The target, a Cyclic-phosphate processing Receiver domain-containing protein from Bacillales, has this sequence: MIHLYLDDYRRCPKGFKLARNADECLMALQLEEVDILSLDYDLGPSGVTGRDVVTQMINQGLFPREVYLHTSSMCGKKEMYELLYQHKPEYMILHNGPMPAKVAERIAEEYEGV

The starting design, a helical minibinder of 89 residues, has this one: QDLDNLSYREYRRLMAILLRLVIALKKIGGKEAEELIEKIKKIRRRLAGVYMTQEGVEKHAEEYREIMKELFTEEQYEEYRERKRREYQ

A model of the two together, with the target as the first chain:
């Protein structure tokens, strides 16, 4: 089981796998059991976004246990949140914002073992 | 055996090929196909462990930038950088 961070620019939090593009993110969701997924919206010059990833998650039934949205794009966050809220399974915890510092710190401590 | 020493371009190409193989094997079906799929998934997990990390991204940063310049015009790249700058302001 892994934690997954989708971002083409920011530094990856400790204890997370880093997906720099939509293909890597979707591949990890297809292959691995993902606990926490944190999504960004703007994924590069192509114009592919986190909304495109969310659409494919829904179409393929690829849902992690818990989702955070760490984009500062207000419109992008709203689009991703609304789509996920409408289509997610009941077990999936959905947040309308980034991981709180306490959550990120907990995962980093578990990764380091002390 | 030297999956840990691929260039970034080789890594991306290999991951794309392995995904296409899994899709094809799922259509074929059967025990042998399922066994191959599991072997392919193991290889993909190994590659993700090396290349889908902060360290892997930093090691291949120059190649990544070269690939991005091949795919997009300077104008597209500048527009993208401006979007990112505004996002962090």
């Amino acid at each position: 089981m892994i934690h997954l961070y989708l971002d083409d620019y920011r530094r990856c939090p400790k204890g997370f796998k880093l997906a720099r593009n939509a293909d890597e993110c979707l591949m990890a969701l297809q292959l691995e059991e993902v606990d926490i997924l944190s999504l960004d919206y703007d994924l590069g010059p192509s114009g592919v976004t986190g909304r495109d990833v969310v659409t494919q998650m829904i179409n393929q039934g690829l849902f992690p246990r818990e989702v955070y949205l760490h984009t500062s794009s207000m419109c992008g966050k709203k689009e991703m949140y609304e789509l996920l809220y409408q289509h997610k399974p009941e077990y999936m915890i959905l947040h309308n914002g980034p991981m709180p510092a306490k959550v990120a710190e907990r995962i980093a401590e578990e990764y380091e073992g002390v | 055996q030297d999956l840990d020493n691929l260039s970034y371009r080789e890594y991306r190409r290999l991951m794309a090929i392995l995904l296409r193989l899994v899709i094809a094997l799922k259509k074929i079906g059967g025990k042998e196909a399922e066994e191959l799929i599991e072997k392919i998934k193991k290889i993909r997990r190994r590659l993700a462990g090396v290349y889908m990390t902060q360290e892997g991204v930093e090691k291949h940063a120059e190649e990544y930038r070269e690939i991005m310049k091949e795919l997009f015009t300077e104008e597209q790249y500048e527009e993208y950088r401006e979007r990112k700058r505004r996002e962090y302001q």

The site has two kinds of surface. A target helix presents the hydrophobic Met27 and Leu31, flanked by acidic Glu24 and Glu32. Beyond the strand carrying Leu18, target loops offer the acidic cluster of Asp8, Asp40 and Asp42, along with Arg10, Arg11 and Pro45.

Every structure here is modelled, and every binding outcome is predicted from such a model, not measured. Each variant makes one replacement in the running best binder.

How would you characterise the effect of Lys84 to Tyr, in the binder's fourth helix?

Result: Strongly unfavourable; predicted binding falls far below that of the start. Lys84 forms salt bridges with target Asp8 and Asp40, lies against Tyr9 and hydrogen-bonds to the backbone of Asp42. The variant cannot be placed reliably on the target, so its contacts are unknown. A bulky ring may fit poorly where a slender, positive chain reaches in. The start remains the running best.

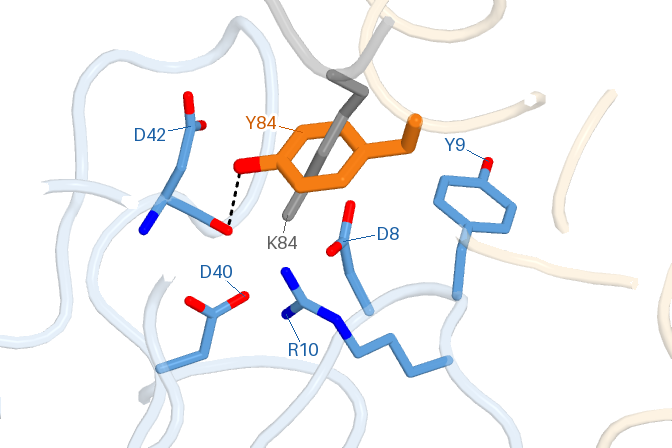
Lys84 to Tyr, with the old side chain in gray, the new in orange, and target Asp8, Tyr9, Arg10, Asp40 and Asp42 in blue. Each close-up shows one of several predicted models, with close polar atoms joined by dashes; some don't hold up in repeat predictions, and the text doesn't count them.

What outcome do you expect from Gln54 to Asn, in the third helix, relative to the running best?

Result: Predicted binding improves. Both amides rest against target Arg11 and hydrogen-bond to the backbone of Cys12. Elsewhere, binder Arg12 meets target Glu24, while binder Tyr64 and Tyr77 leave target Arg20 and Pro45, respectively. The shorter chain may let the binder settle differently, but the contacts give no clear explanation. Asn54 is carried forward.

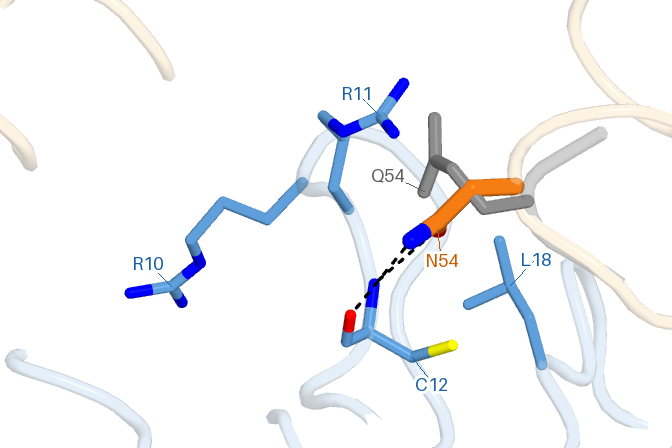
Gln54 to Asn, beside target Arg10, Arg11, Cys12 and Leu18.

What's the likely effect of Tyr88 to Glu, near the end of the fourth helix?

Result: No real change is predicted. The tyrosine lies against target Tyr9 and Arg10 and hydrogen-bonds to the latter, whereas glutamate finds no lasting partner. Binder Glu87 also loses a hydrogen bond to target Ser72, while binder Tyr77 returns to target Pro45. Placing an acid near an arginine does not guarantee a salt bridge. Tyr88 stays.

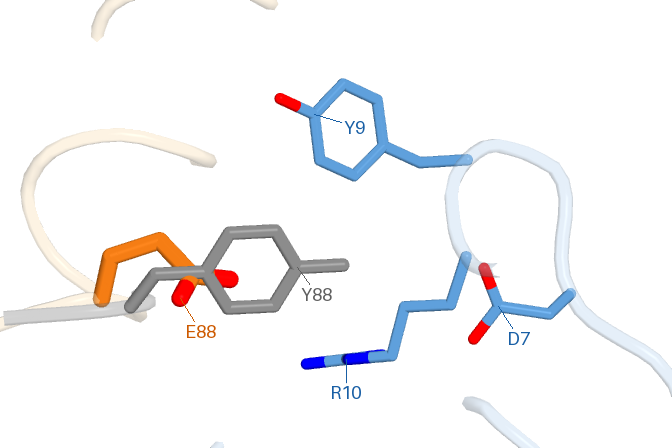
Tyr88 to Glu, beside target Asp7, Tyr9 and Arg10.

What is your verdict on Arg44 to Tyr, in the second helix: tighter, looser or the same?

Result: Much tighter, by prediction. In the running best, the arginine touches only target Leu31. Tyrosine spreads across Met27, Ala28, Leu31 and Glu32 and hydrogen-bonds to Glu32. Its ring probably covers the hydrophobic helix face while its hydroxyl suits the acidic edge.

The binder's first helix changes partners too. Its Tyr11 gains contact with target Glu24, and its Leu19 with target Asp23 and Leu26. Meanwhile its Tyr8 loses a hydrogen bond to target Asn21, and its Arg12 parts from target Asp23 and Glu24. Tyr44 joins Asn54 in the running best.

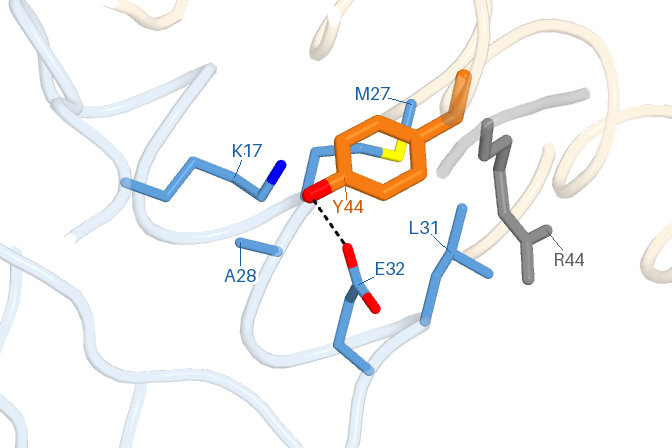
Arg44 to Tyr, with target Met27, Ala28, Leu31 and Glu32.

After Tyr88 to Glu on this new background, does the binder hold the target more or less avidly?

Result: Apparently neither; modelled binding looks unchanged. Glutamate now touches target Tyr9 but still lacks the tyrosine's packing and hydrogen bond with Arg10, which suggests these contribute little. The replacement is not kept.

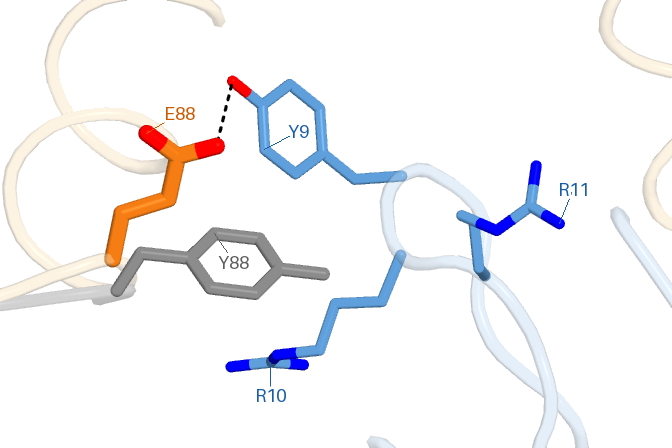
Tyr88 to Glu, with target Tyr9, Arg10 and Arg11.

How would you describe the effect of Met68 to Glu, in the third helix?

Result: Neutral; computed binding is unaltered. Either side chain leans on target Pro45. The methylene groups of glutamate may supply enough of the nonpolar contact that methionine provides. Met68 stays.

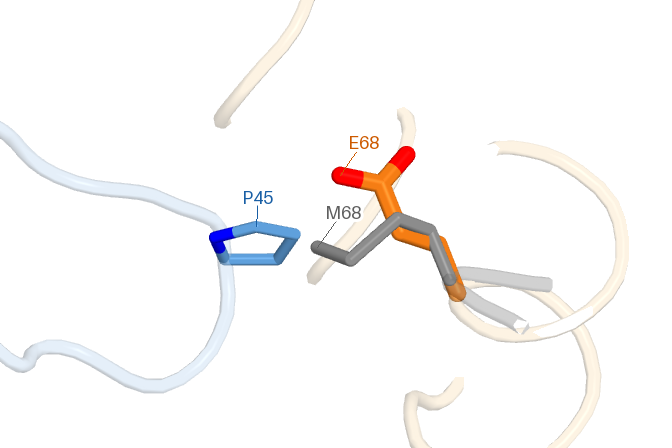
Met68 to Glu, next to target Pro45.

Relative to the running best, what should come of Arg12 to Tyr, in the first helix?

Result: Comparable binding is expected. Both residues merely graze target Asn21, so the ring seems to have little surface to cover here. Arg12 is retained.

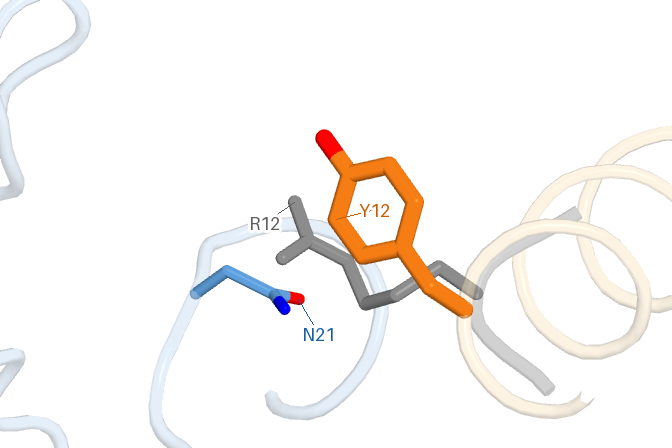
Arg12 to Tyr, near target Asn21.

What is Ala48 to Leu, in the second helix, likely to do?

Result: Very little to predicted binding. Leucine touches target Lys17 just as alanine does. However, binder Met52 loses its contact with that lysine, and binder Tyr44 its hydrogen bond to target Glu32. The added bulk may simply displace its neighbours. Ala48 stays.

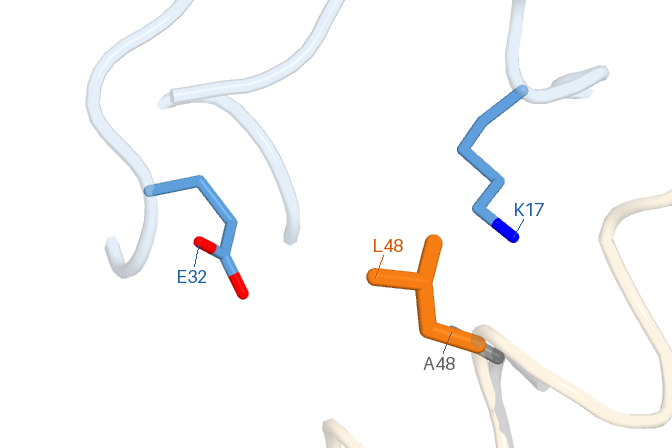
Ala48 to Leu, with target Lys17 and Glu32.

Tighter, looser or the same for Glu87 to Gln, in the fourth helix?

Result: About the same, as modelled. Glutamate sits close to the like charges of target Asp40 and Asp42. Glutamine removes that repulsion and hydrogen-bonds to Asp42. The chemistry looks attractive, and the contacts do not explain why no benefit follows. Glu87 remains.

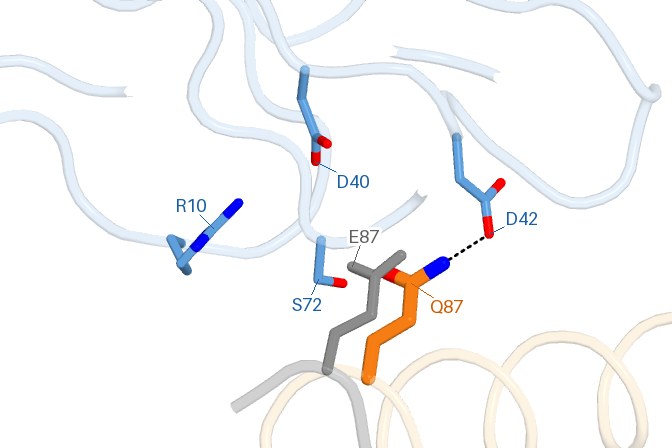
Glu87 to Gln, among target Arg10, Asp40, Asp42 and Ser72.

Does Lys26 to Gln, in the first helix, make binding more or less avid?

Result: Neither, the prediction suggests. Lysine lies along target Gln30 and hydrogen-bonds to its side chain and backbone, while glutamine only brushes it. Such polar bonds may be worth little when water can replace them. The running best keeps Lys26.

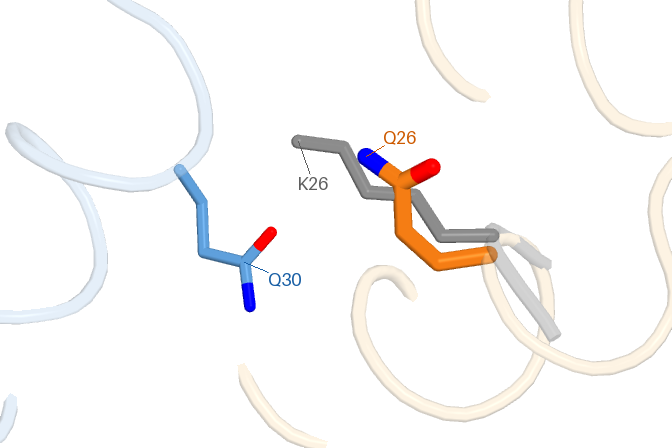
Lys26 to Gln, beside target Gln30.

How would you characterise Tyr64 to Met, in the third helix?

Result: Neutral for predicted binding. Neither side chain holds a steady contact with the target on this background. Binder Arg12 gains contact with target Asn21, binder Arg83 a hydrogen bond to the backbone of target Gly44, and binder Glu87 a salt bridge with target Arg10, all without evident benefit. Tyr64 stays.

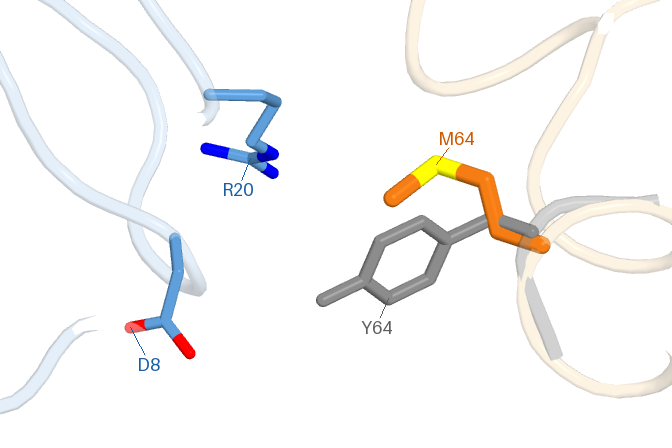
Tyr64 to Met, with target Asp8 and Arg20.

How do you expect Tyr88 to Trp to compare with the running best?

Result: Computed binding is comparable. Tryptophan keeps the packing against target Tyr9 and Arg10 but drops the hydrogen bond. With both an acid and a larger ring tolerated, this position appears permissive. Tyr88 is kept.

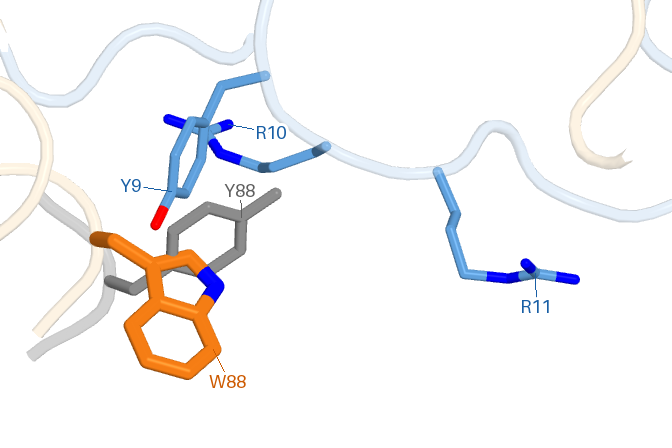
Tyr88 to Trp, beside target Tyr9, Arg10 and Arg11.

What's the likely effect of Lys84 to Ala?

Result: No real change in predicted binding. Alanine gives up the salt bridges with target Asp8 and Asp40 and the contacts with Tyr9 and Asp42, and makes nothing lasting in return. The earlier loss with tyrosine therefore more plausibly reflects bulk than missing charge, although the background has changed since then. Lys84 stays.

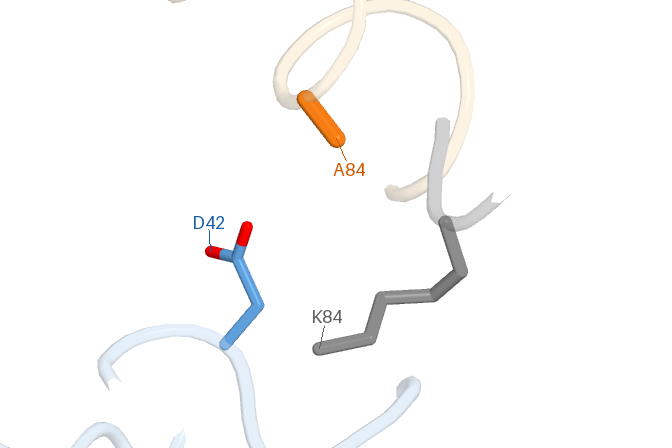
Lys84 to Ala near target Asp42, with the old binder laid onto the new pose.

Your verdict on Arg83 to Gly, in the fourth helix: tighter, looser or the same?

Result: Much the same, by computation. Arginine's salt bridge with target Asp42 disappears, and glycine has no stable contact. Again a charge pair at the acidic cluster seems dispensable, at least when removed alone. Arg83 is retained.

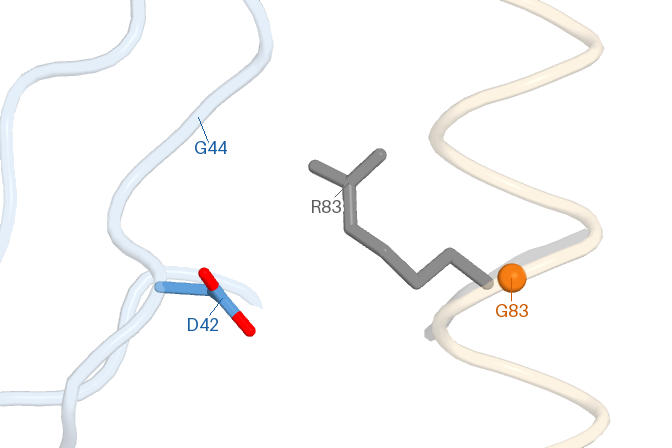
Arg83 to Gly, with target Asp42 and Gly44.

After Phe72 to Val, in the loop between the third and fourth helices, does the binder bind more or less avidly?

Result: More avidly, according to the prediction. Valine touches target Pro45 and Ser46, as phenylalanine does, so the visible gains lie elsewhere. Binder Tyr64 now hydrogen-bonds to the backbone of target Asp8 and rests against target Arg20, and binder Tyr77 reaches target Pro45. The smaller side chain may let the flanking helices sit closer. Val72 is carried forward with Tyr44 and Asn54.

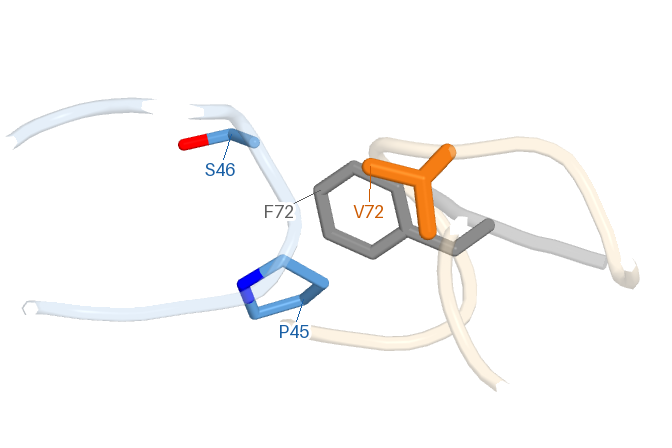
Phe72 to Val, beside target Pro45 and Ser46.

How would you describe the effect of Lys26 to Arg?

Result: Neutral; modelled binding holds steady. Arginine preserves the hydrogen bonding to target Gln30 but not the packing, and binder Arg45 loses its salt bridge with target Glu32. Like glutamine, arginine is tolerated without advantage, so Lys26 stays.

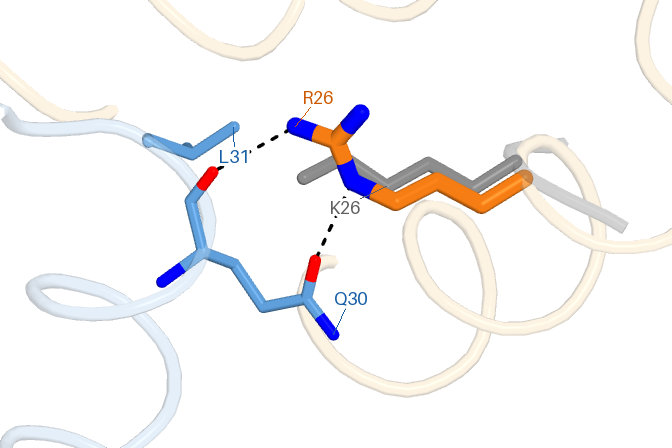
Lys26 to Arg, with target Gln30 and Leu31.

What outcome do you expect from Val72 to Ile, relative to the running best?

Result: Predicted binding is impaired. Isoleucine keeps target Pro45 but loses Ser46. Binder Tyr64 lets go of target Asp8 and Arg20, and binder Ala48 of target Lys17. Both larger residues fare worse than valine, which suggests that even one extra carbon here can disturb how the binder sits. Val72 remains.

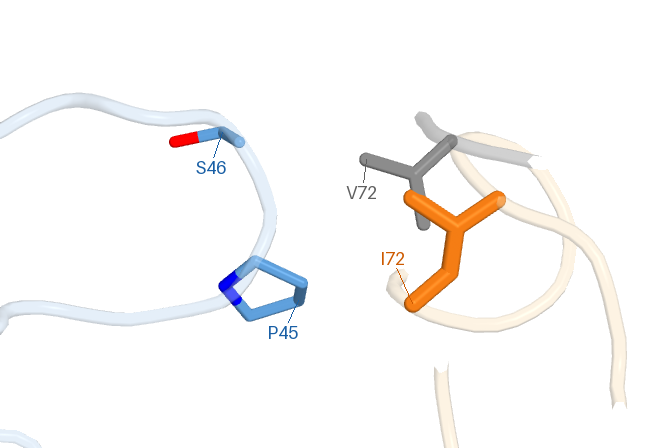
Val72 to Ile, beside target Pro45 and Ser46.

What is Tyr64 to Trp likely to do?

Result: No real change is expected. Tryptophan gives up the tyrosine's hydrogen bond to target Asp8 and its contact with Arg20, and only skims Asp8 and Pro45. Binder Ala48 also leaves target Lys17. Since these losses cost little, they probably do not by themselves explain the preference for valine at binder position 72. Tyr64 stays.

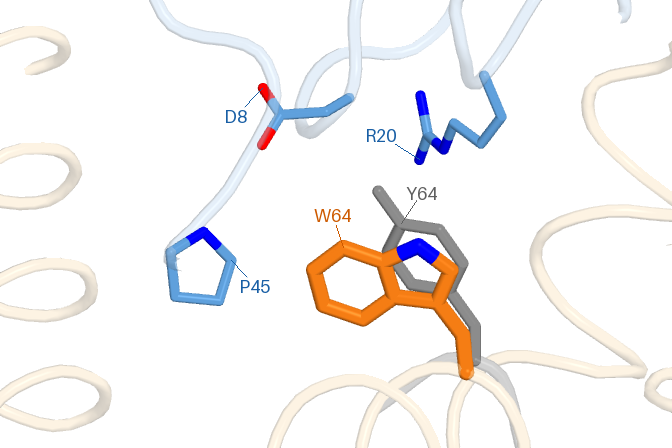
Tyr64 to Trp, with target Asp8, Arg20 and Pro45.

Is binding tighter, looser or the same with Arg45 to Tyr, in the second helix?

Result: About the same, as predicted. A salt bridge with target Glu32 gives way to packing against that residue, and binder Leu71 picks up target Ser46. Unlike its neighbour Tyr44, this tyrosine does not cover the hydrophobic helix face, which may be why it adds nothing. Arg45 is kept.

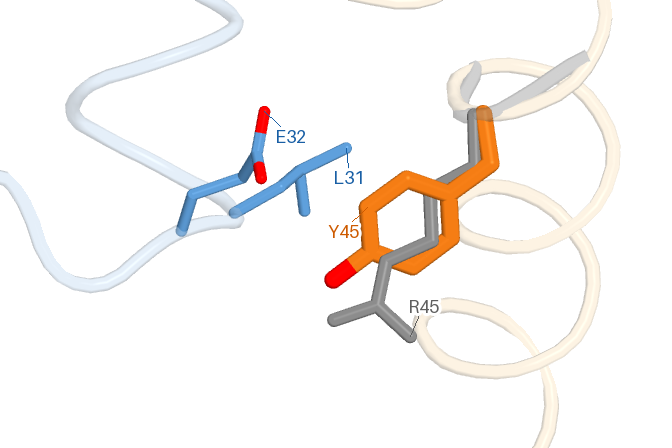
Arg45 to Tyr, beside target Leu31 and Glu32.

The best design overall combines Arg44 to Tyr, Gln54 to Asn and Phe72 to Val. It is predicted to bind far better than the start, and its interface is modelled with confidence.

Its sequence is: QDLDNLSYREYRRLMAILLRLVIALKKIGGKEAEELIEKIKKIYRRLAGVYMTNEGVEKHAEEYREIMKELVTEEQYEEYRERKRREYQ

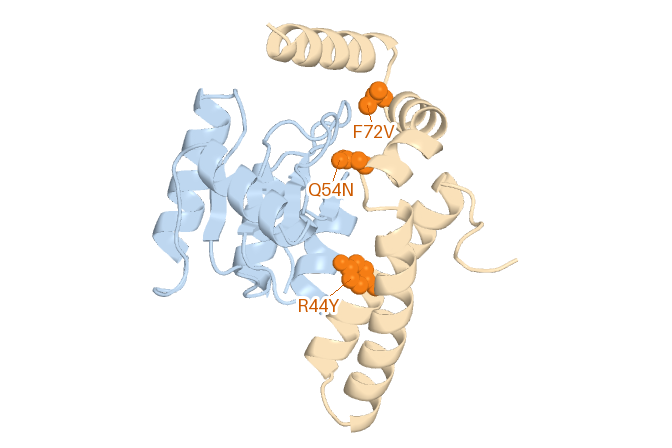
The whole final complex, with the target in pale blue, the binder in pale orange and the side chains that differ from the start as orange spheres.

So what does this target want from a binder? The predictions most strongly favour tyrosine at binder position 44, covering target Met27, Ala28 and Leu31 and reaching Glu32. Binder Met15, Leu19 and Val22 add hydrophobic contact on the same target helix, and binder Met52 pairs backbone to backbone with target Leu18, though no variant tests these. The predictions also favour compact side chains against the target's loops: asparagine over glutamine at binder position 54, by target Arg11 and Cys12, and valine at 72, on target Pro45 and Ser46.

Binder positions 12, 26, 45, 48, 64, 68, 83, 87 and 88 tolerate the single replacements tried, so individual salt bridges and hydrogen bonds there appear to matter little. What the predictions disfavour looks like misplaced bulk: tyrosine at binder position 84, where lysine or alanine serves beside the acidic cluster, and isoleucine or phenylalanine at 72.